Fitting an antibody to an exposed strand of a putative transcriptional regulator

An exposed strand offers backbone hydrogen bonds, but a binder must take them over from water while accommodating the side chains nearby. On this target, a putative transcriptional regulator, those side chains mix acidic groups with hydrocarbon and aromatic surfaces. All structures and outcomes here are computed from predicted interfaces, not measured.

Target sequence: MNNTIREIIKNKNLKTIEVIRKVGVAKSYFYDVMNGASIPSLQIARRISDELEVPLDELFPEETFETRN

Starting antibody Fv, numbered sequentially along each chain: VH: QVQLVQSGAEVKKPGSSVKVSCKASGGTFSRSSISWVRQAPGQGLEWMGGINIRQGTTNYAQKFQGRVTITADESTSTAYMELSSLRSEDTAVYYCARGAIVINIESGTISYIRDIWGQGTTVTVSS VL: QSALTQPASVSASPGQSITISCTGTSSDIGGRGSVSWYQQHPGKAPKLLIFDVNQRPSGVSHRFSGSKSGNTASLTISGLQAEDEADYYCSSHASAINSVFGTGTKVTVL

A model of the two together, with the target as the first chain:
């Protein structure tokens, strides 16, 4: 999944390990999400957005559709 | 209204390379991901790799690692797949497909789908 | 990465229902990843039929439904019609990098 997590962490001079701790996920899972290897739940995606102080649609810029059950 | 239009059929000799193009229209190319999927005659779909356009990151199936190169040109809204060291078993129809993200706001599930496909490009490898 | 296992063919008469299975592992079908189904008519590109296990894109008939249990996803076609004669592929998206397709199922309408 296309995302800007690595770029934002770099541009804001953040420490990846501190971001991981504050988001509250496993280190390997965070790197998988950042590298596009795993798709996060909406809850985790929102936590990353909040921690990095970047809107969700800038964090995950791919064309996005919403649906309901 | 998004469309993917691929380059025309190719006939190639063993040991050569082929480069297939996939031009996007009717959407935002830079916010897309493009996957390449092939299908040999009478066979199933086989994922080859893909590119995240904005990040420029590529990912390749292990089977094709070292032989496939996927690139994109934002100025022409075109993705490319180049397959080198061609063999007869590379004879197939090659598809490009656009990725999109679907968020189910009730369940909180995020899904990746391939909702738009190119028409396919037939590549024949023969001596 | 092994392909997801599907039956090679399924056939039924018009108006009947069929179910196509797609079996993987706990790391793909059995995980949190979504399952998609694609329909492919001869000579045509695949078309997205079902996503996120059981969701239909706009314009896809309610005769198509999907489900998942354990490591097996299922596509059901109710009220089978002649135009449903096609190849059907499942795909798992438990990992955005490792997309894998099923082996494919030819549906024949008798």
């Amino acid at each position: 999944m296309n995302n800007t997590i690595r770029e934002i962490i770099k541009n804001k001079n953040l420490k990846t390990i501190e971001v991981i701790r504050k988001v509250g996920v496993a280190k390997s899972y965070f790197y998988d999400v950042m590298n596009g290897a795993s798709i996060p739940s909406l809850q985790i995606a929102r936590r990353i957005s909040d921690e990095l102080e970047v809107p969700l649609d800038e964090l995950f810029p791919e064309e996005t559709f919403e649906t309901r059950n | 209204q998004v469309q993917l239009v691929q380059s025309g059929a190719e006939v190639k000799k063993p040991g050569s390379s082929v480069k297939v193009s996939c031009k996007a229209s009717g959407g935002t190319f830079s916010r897309s991901s493009i996957s390449w999927v092939r299908q040999a005659p009478g066979q199933g779909l086989e994922w080859m790799g893909g590119i995240n356009i904005r990040q420029g990151t590529t990912n390749y199936a292990q089977k094709f690692q070292g032989r496939v190169t996927i690139t994109a040109d934002e100025s022409t809204s075109t993705a490319y797949m180049e397959l080198s060291s061609l063999r007869s078993e590379d004879t197939a129809v090659y598809y490009c497909a656009r990725g999109a993200i679907v968020i189910n706001i009730e369940s909180g599930t995020i899904s990746y789908i391939r909702d738009i496909w190119g028409q396919g490009t037939t590549v024949t490898v023969s001596s | 990465q092994s392909a997801l296992t599907q039956p090679a063919s399924v056939s039924a008469s018009p108006g009947q229902s069929i179910t196509i299975s797609c079996t993987g592992t706990s790391s793909d079908i059995g995980g949190r990843g979504s399952v998609s189904w694609y329909q492919q008519h001869p000579g045509k590109a695949p078309k997205l039929l079902i996503f996120d296990v059981n969701q239909r894109p706009s314009g896809v008939s309610h005769r198509f439904s999907g489900s998942k249990s354990g490591n097996t996803a299922s596509l059901t076609i109710s009220g089978l019609q002649a135009e449903d004669e096609a190849d059907y592929y499942c795909s798992s998206h438990a990992s955005a990098i490792n997309s894998v397709f099923g082996t494919g199922t030819k549906v024949t309408v008798l």

Initially, heavy-chain Ile101 and Ile103 in CDR-H3 pair their backbones with target Glu63, Phe65 and Thr67. Each step is compared with the baseline, the best design so far.

Changing heavy-chain arginine 31 to phenylalanine and serine 33 to alanine is predicted to strongly disfavor binding. The original residues hydrogen-bond to target Glu63 and Glu62, respectively. Alanine lacks serine's hydroxyl, a plausible cost, but no reliable pose emerges to separate the effects.

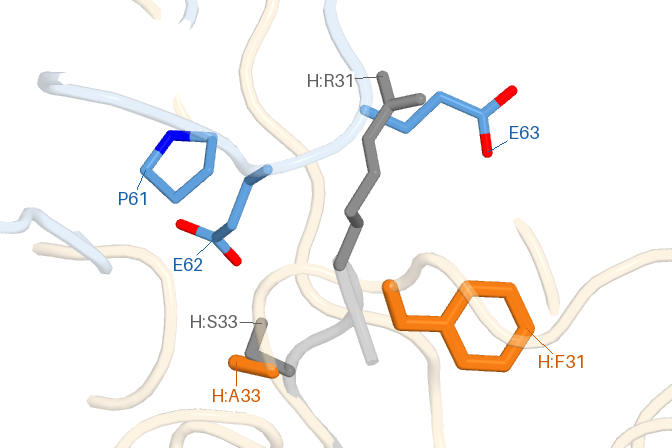
Heavy-chain arginine 31 to phenylalanine and serine 33 to alanine, overlaid on the baseline pose, with old side chains gray, new ones orange and target Pro61, Glu62 and Glu63 blue. Dashes in these pictures mark polar contacts in a single prediction; only those that persist from model to model count as bonds in the text.

Owing to heavy-chain isoleucine 101 to threonine and isoleucine 103 to proline, the modelled complex weakens greatly. Both isoleucines pair with the target strand and pack beside it. The new pose is uncertain, but proline cannot donate a backbone hydrogen bond, and threonine offers less hydrocarbon.

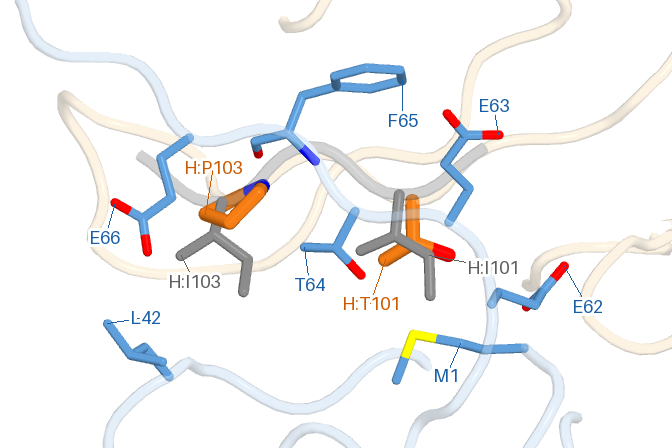
Heavy-chain isoleucine 101 to threonine and isoleucine 103 to proline, overlaid near target Leu42, Glu63 and Phe65.

For the variant with heavy-chain asparagine 52 to isoleucine, glutamine 55 to leucine, isoleucine 101 to leucine and glycine 108 to aspartate, predicted affinity improves. Heavy-chain Ile52 adds contact with target Glu62, and heavy-chain Leu55 rests against target Asn3, Thr4 and Pro61, whereas glutamine only grazes the surface. Heavy-chain Leu101 preserves the strand pairing, while heavy-chain Asp108 keeps a backbone bond to target Leu42 and adds a hydrogen bond to the Gln43 backbone. Fuller packing probably helps, though credit cannot be divided. All four substitutions enter the baseline.

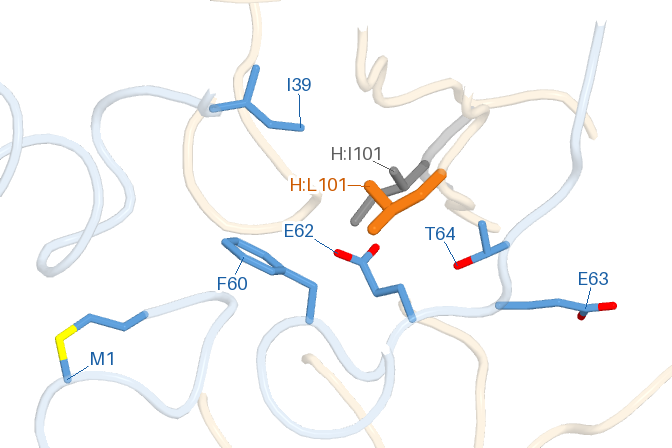
Heavy-chain isoleucine 101 to leucine near target Phe60, Glu62 and Thr64.

Changing heavy-chain arginine 31 to lysine, arginine 54 to leucine and tyrosine 112 to aspartate, with light-chain asparagine 98 to leucine, is expected to strongly disfavor binding. No dependable structure results. Heavy-chain Tyr112 lies against target Glu62 in the baseline, so aspartate may bring like charges together.

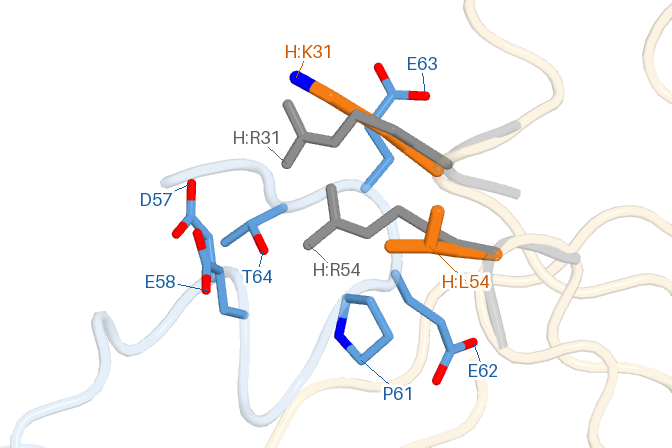
Heavy-chain arginine 54 to leucine and arginine 31 to lysine, overlaid near target Asp57, Pro61 and Glu63.

Owing to heavy-chain asparagine 104 to serine and isoleucine 110 to methionine, with light-chain arginine 32 to histidine and asparagine 98 to glutamine, the computed complex weakens sharply. Methionine trades target Ile39 for Ala45 and Phe60, while hydrogen bonds to target Asn69, Gly36 and Glu62 disappear. These losses apparently outweigh a new salt bridge to target Asp57.

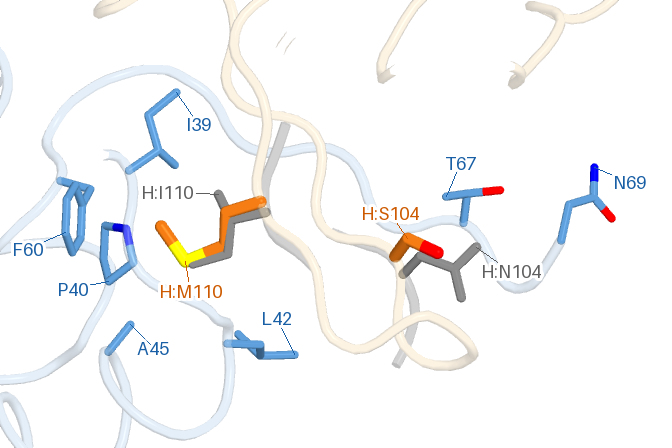
Heavy-chain isoleucine 110 to methionine and asparagine 104 to serine near target Leu42, Phe60 and Asn69.

With heavy-chain arginine 54 to isoleucine and light-chain alanine 94 to tyrosine, predicted affinity improves. Isoleucine gives up a hydrogen bond to the target Asp57 backbone but stays against Pro61. Tyrosine covers target Ala37 as well as Ser38, so its larger surface may repay that loss. Both substitutions carry forward.

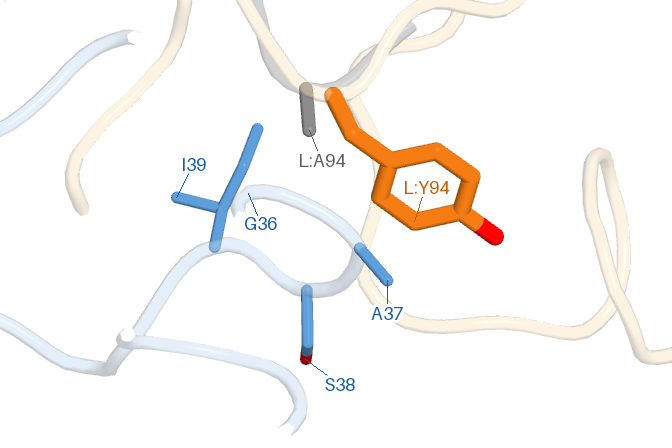
Light-chain alanine 94 to tyrosine beside target Ala37 and Ser38.

Changing heavy-chain isoleucine 54 to arginine, asparagine 104 to serine and aspartate 108 to glycine, with light-chain tyrosine 94 to aspartate, strongly disfavors predicted binding. The pose is unresolved, but removing the aspartate and tyrosine side chains probably sacrifices packing against target Gln43 and Ala37.

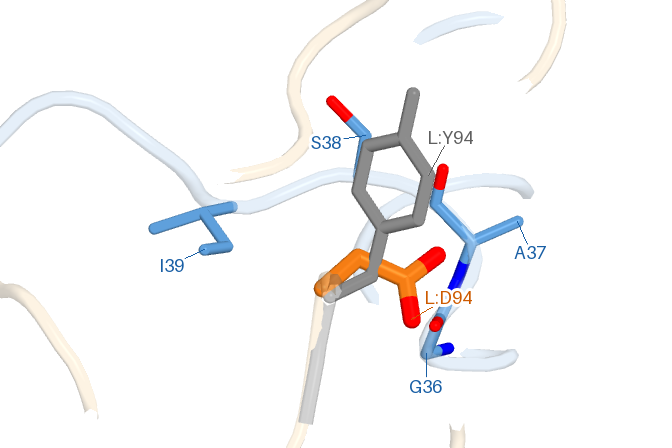
Light-chain tyrosine 94 to aspartate, overlaid near target Ala37 and Ser38.

Owing to heavy-chain isoleucine 103 to threonine and light-chain serine 95 to lysine, the modelled complex weakens. The binder shifts: threonine meets target Arg6 instead of Leu42 and Thr64, and lysine leaves target Asn2 to brush Asn13. Losing a hydrophobic anchor could explain the move.

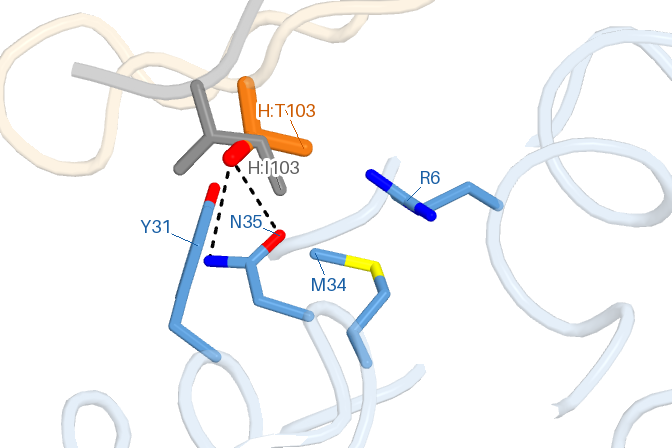
Heavy-chain isoleucine 103 to threonine near target Arg6, with the old binder overlaid on the new pose.

For the variant with heavy-chain isoleucine 110 to serine and light-chain serine 95 to threonine, predicted affinity declines steeply. Its placement is uncertain. The small, polar serine probably cannot replace isoleucine against target Ile39 and Leu42, although threonine may also disturb the contact with target Asn2.

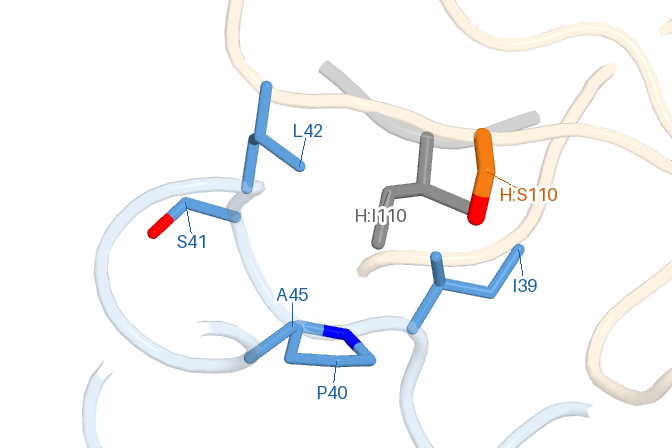
Heavy-chain isoleucine 110 to serine, overlaid near target Ile39 and Leu42.

Changing heavy-chain serine 33 to aspartate, leucine 101 to arginine and glutamate 106 to valine, with light-chain serine 95 to threonine, is predicted to strongly disfavor binding. Without a trustworthy pose, the baseline suggests two problems: aspartate faces acidic target Glu62, and arginine introduces charge where leucine meets target Phe60 and Thr64.

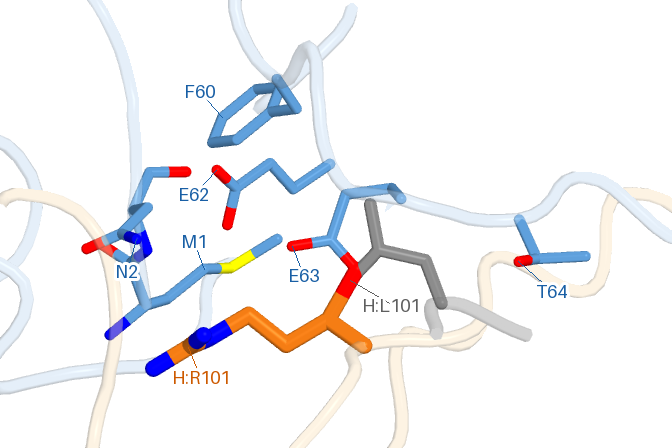
Heavy-chain leucine 101 to arginine near target Phe60, Glu62 and Thr64.

Owing to heavy-chain isoleucine 103 to serine, isoleucine 110 to tyrosine and tyrosine 112 to serine, the computed complex weakens greatly. Together the original residues cover target Ile39 and Leu42. The serines may expose this patch and the new tyrosine may crowd it, though the arrangement remains unresolved.

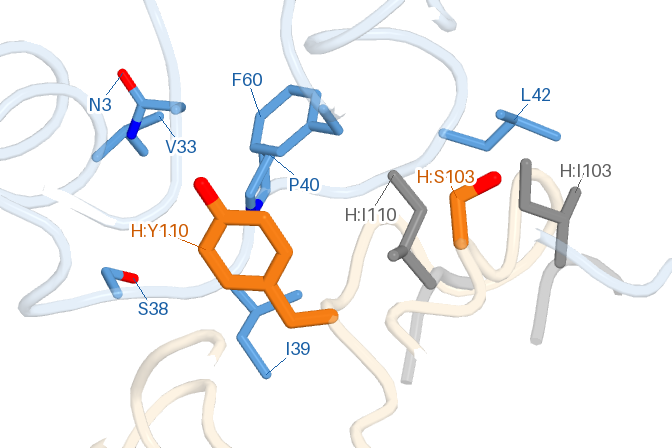
Heavy-chain isoleucine 110 to tyrosine and isoleucine 103 to serine, overlaid near target Ile39 and Leu42.

With heavy-chain serine 32 to tyrosine and serine 107 to arginine, plus light-chain alanine 96 to serine, predicted affinity improves. Glancing contacts become hydrogen bonds, from the new arginine to the target Asn69 backbone and from the new serine to target Glu62. The tyrosine finds no steady partner. These bonds may offset the loss of a salt bridge between heavy-chain Arg98 and target Glu63. All three substitutions join the baseline.

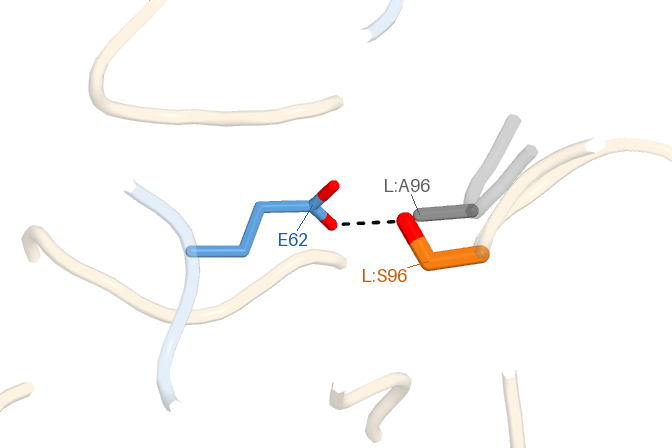
Light-chain alanine 96 to serine beside target Glu62.

Changing heavy-chain arginine 98 to asparagine and alanine 100 to leucine, with light-chain tyrosine 94 to asparagine and serine 96 to tyrosine, is expected to strongly disfavor binding. No clear pose emerges. The heavy-chain substitutions may upset packing against target Phe65, while the light-chain pair removes the ring over target Ala37 and the serine bonded to Glu62.

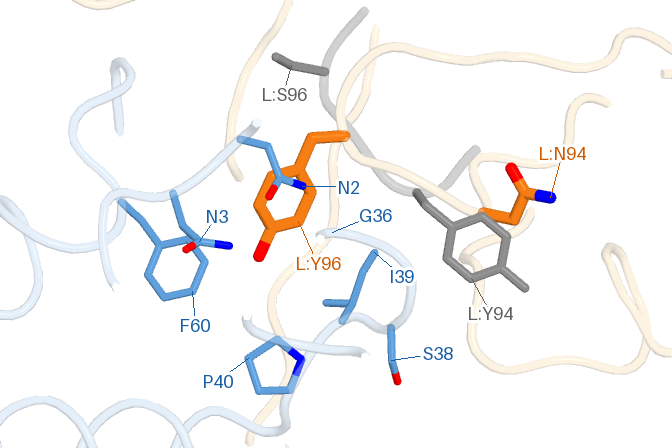
Light-chain serine 96 to tyrosine and tyrosine 94 to asparagine, overlaid near target Asn2 and Ser38.

Owing to heavy-chain leucine 101 to arginine and light-chain arginine 56 to glutamine, the modelled complex weakens sharply. The new arginine forms a salt bridge with target Glu63 but loses the strand pairing and the packing against target Phe60 and Thr64. Light-chain position 56 has no lasting target contact in either form, so the heavy-chain substitution is the likelier cause.

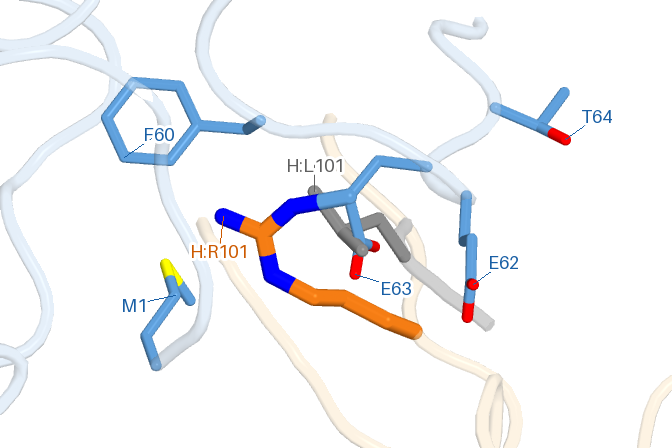
Heavy-chain leucine 101 to arginine near target Phe60, Glu63 and Thr64.

For the variant with heavy-chain leucine 55 to tryptophan, glutamate 106 to isoleucine, aspartate 108 to serine and tyrosine 112 to methionine, predicted affinity declines steeply. The geometry is uncertain. Tryptophan may be too large for leucine's place against target Asn2 and Pro61, and methionine lacks tyrosine's hydroxyl for bonding to target Asn2.

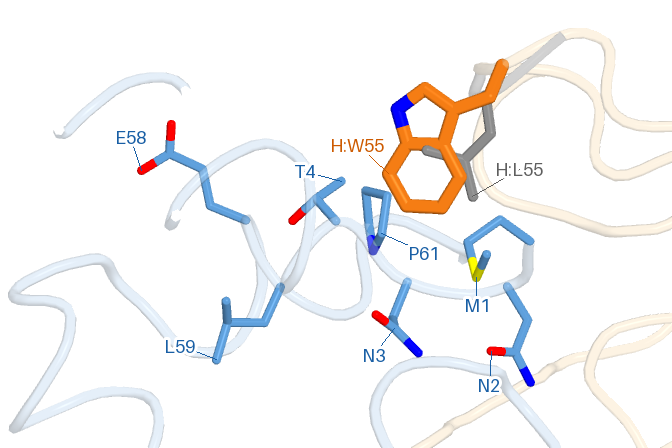
Heavy-chain leucine 55 to tryptophan, overlaid near target Asn2 and Pro61.

Changing heavy-chain arginine 31 to tyrosine, isoleucine 105 to aspartate and aspartate 108 to tyrosine, with light-chain arginine 32 to histidine, strongly disfavors computed binding. In the baseline, the arginines and aspartate bond to the target backbone at Pro61, Glu63, Ile39, Leu42 and Gln43. Rings may disrupt that fit, but no reliable structure shows how.

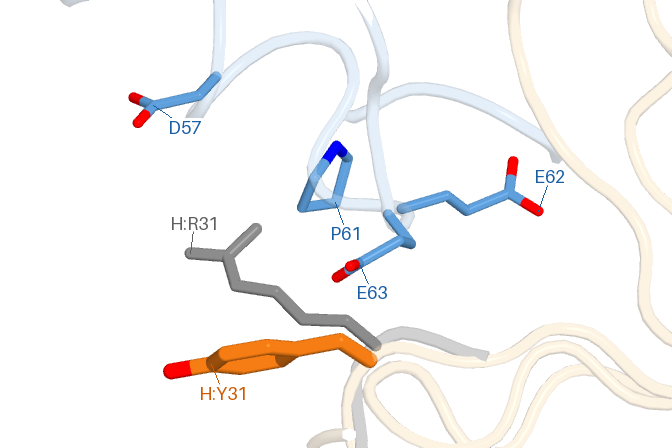
Heavy-chain arginine 31 to tyrosine, overlaid near target Pro61 and Glu63.

Owing to heavy-chain isoleucine 103 to methionine, asparagine 104 to histidine and tyrosine 112 to histidine, with light-chain tyrosine 94 to phenylalanine, the predicted complex weakens greatly. The replaced residues touch target Leu42, Thr67, Ile39 and Ala37, respectively. Shape may matter, but with no settled pose the contacts do not explain so large a loss.

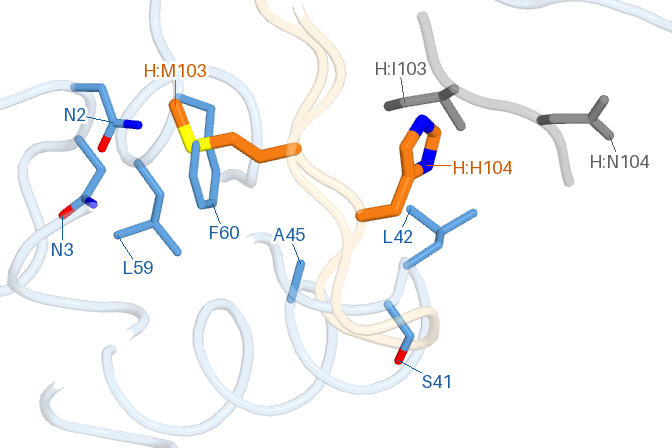
Heavy-chain isoleucine 103 to methionine and asparagine 104 to histidine, overlaid near target Leu42 and Phe60.

The best design combines the substitutions of the third, sixth and twelfth steps. Its interface is confidently modelled, and it is predicted to bind far better than the starting antibody.

Final sequence: VH: QVQLVQSGAEVKKPGSSVKVSCKASGGTFSRYSISWVRQAPGQGLEWMGGIIIILGTTNYAQKFQGRVTITADESTSTAYMELSSLRSEDTAVYYCARGALVINIERDTISYIRDIWGQGTTVTVSS VL: QSALTQPASVSASPGQSITISCTGTSSDIGGRGSVSWYQQHPGKAPKLLIFDVNQRPSGVSHRFSGSKSGNTASLTISGLQAEDEADYYCSSHYSSINSVFGTGTKVTVL

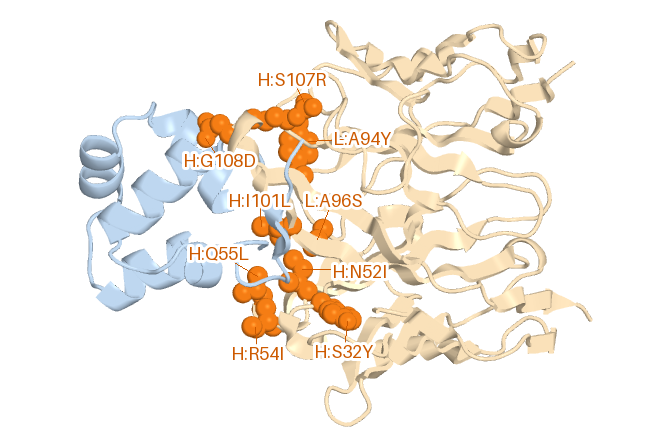
The final complex, with the target pale blue, the binder pale orange and substituted side chains as orange spheres.

The predictions favor a CDR-H3 that pairs with the target backbone from Glu63 to Thr67, with aliphatic side chains at heavy-chain positions 101, 103 and 110 covering target Phe60, Thr64, Leu42 and Ile39. They also favor medium-sized hydrophobic residues at heavy-chain positions 52, 54 and 55 around target Asn2 and Pro61, and tyrosines at heavy-chain 112 and light-chain 94. Serines at heavy-chain 33 and light-chain 96 suit target Glu62, while heavy-chain Arg31, Arg107 and Asp108 and light-chain Arg32 hold the target backbone.

Because the substitutions come in groups, these individual preferences remain inferences. The predictions argue against proline in the paired strand, charged or small polar residues at its hydrophobic anchors, acids facing target Glu62, and bulky rings at heavy-chain positions 31, 55 and 110.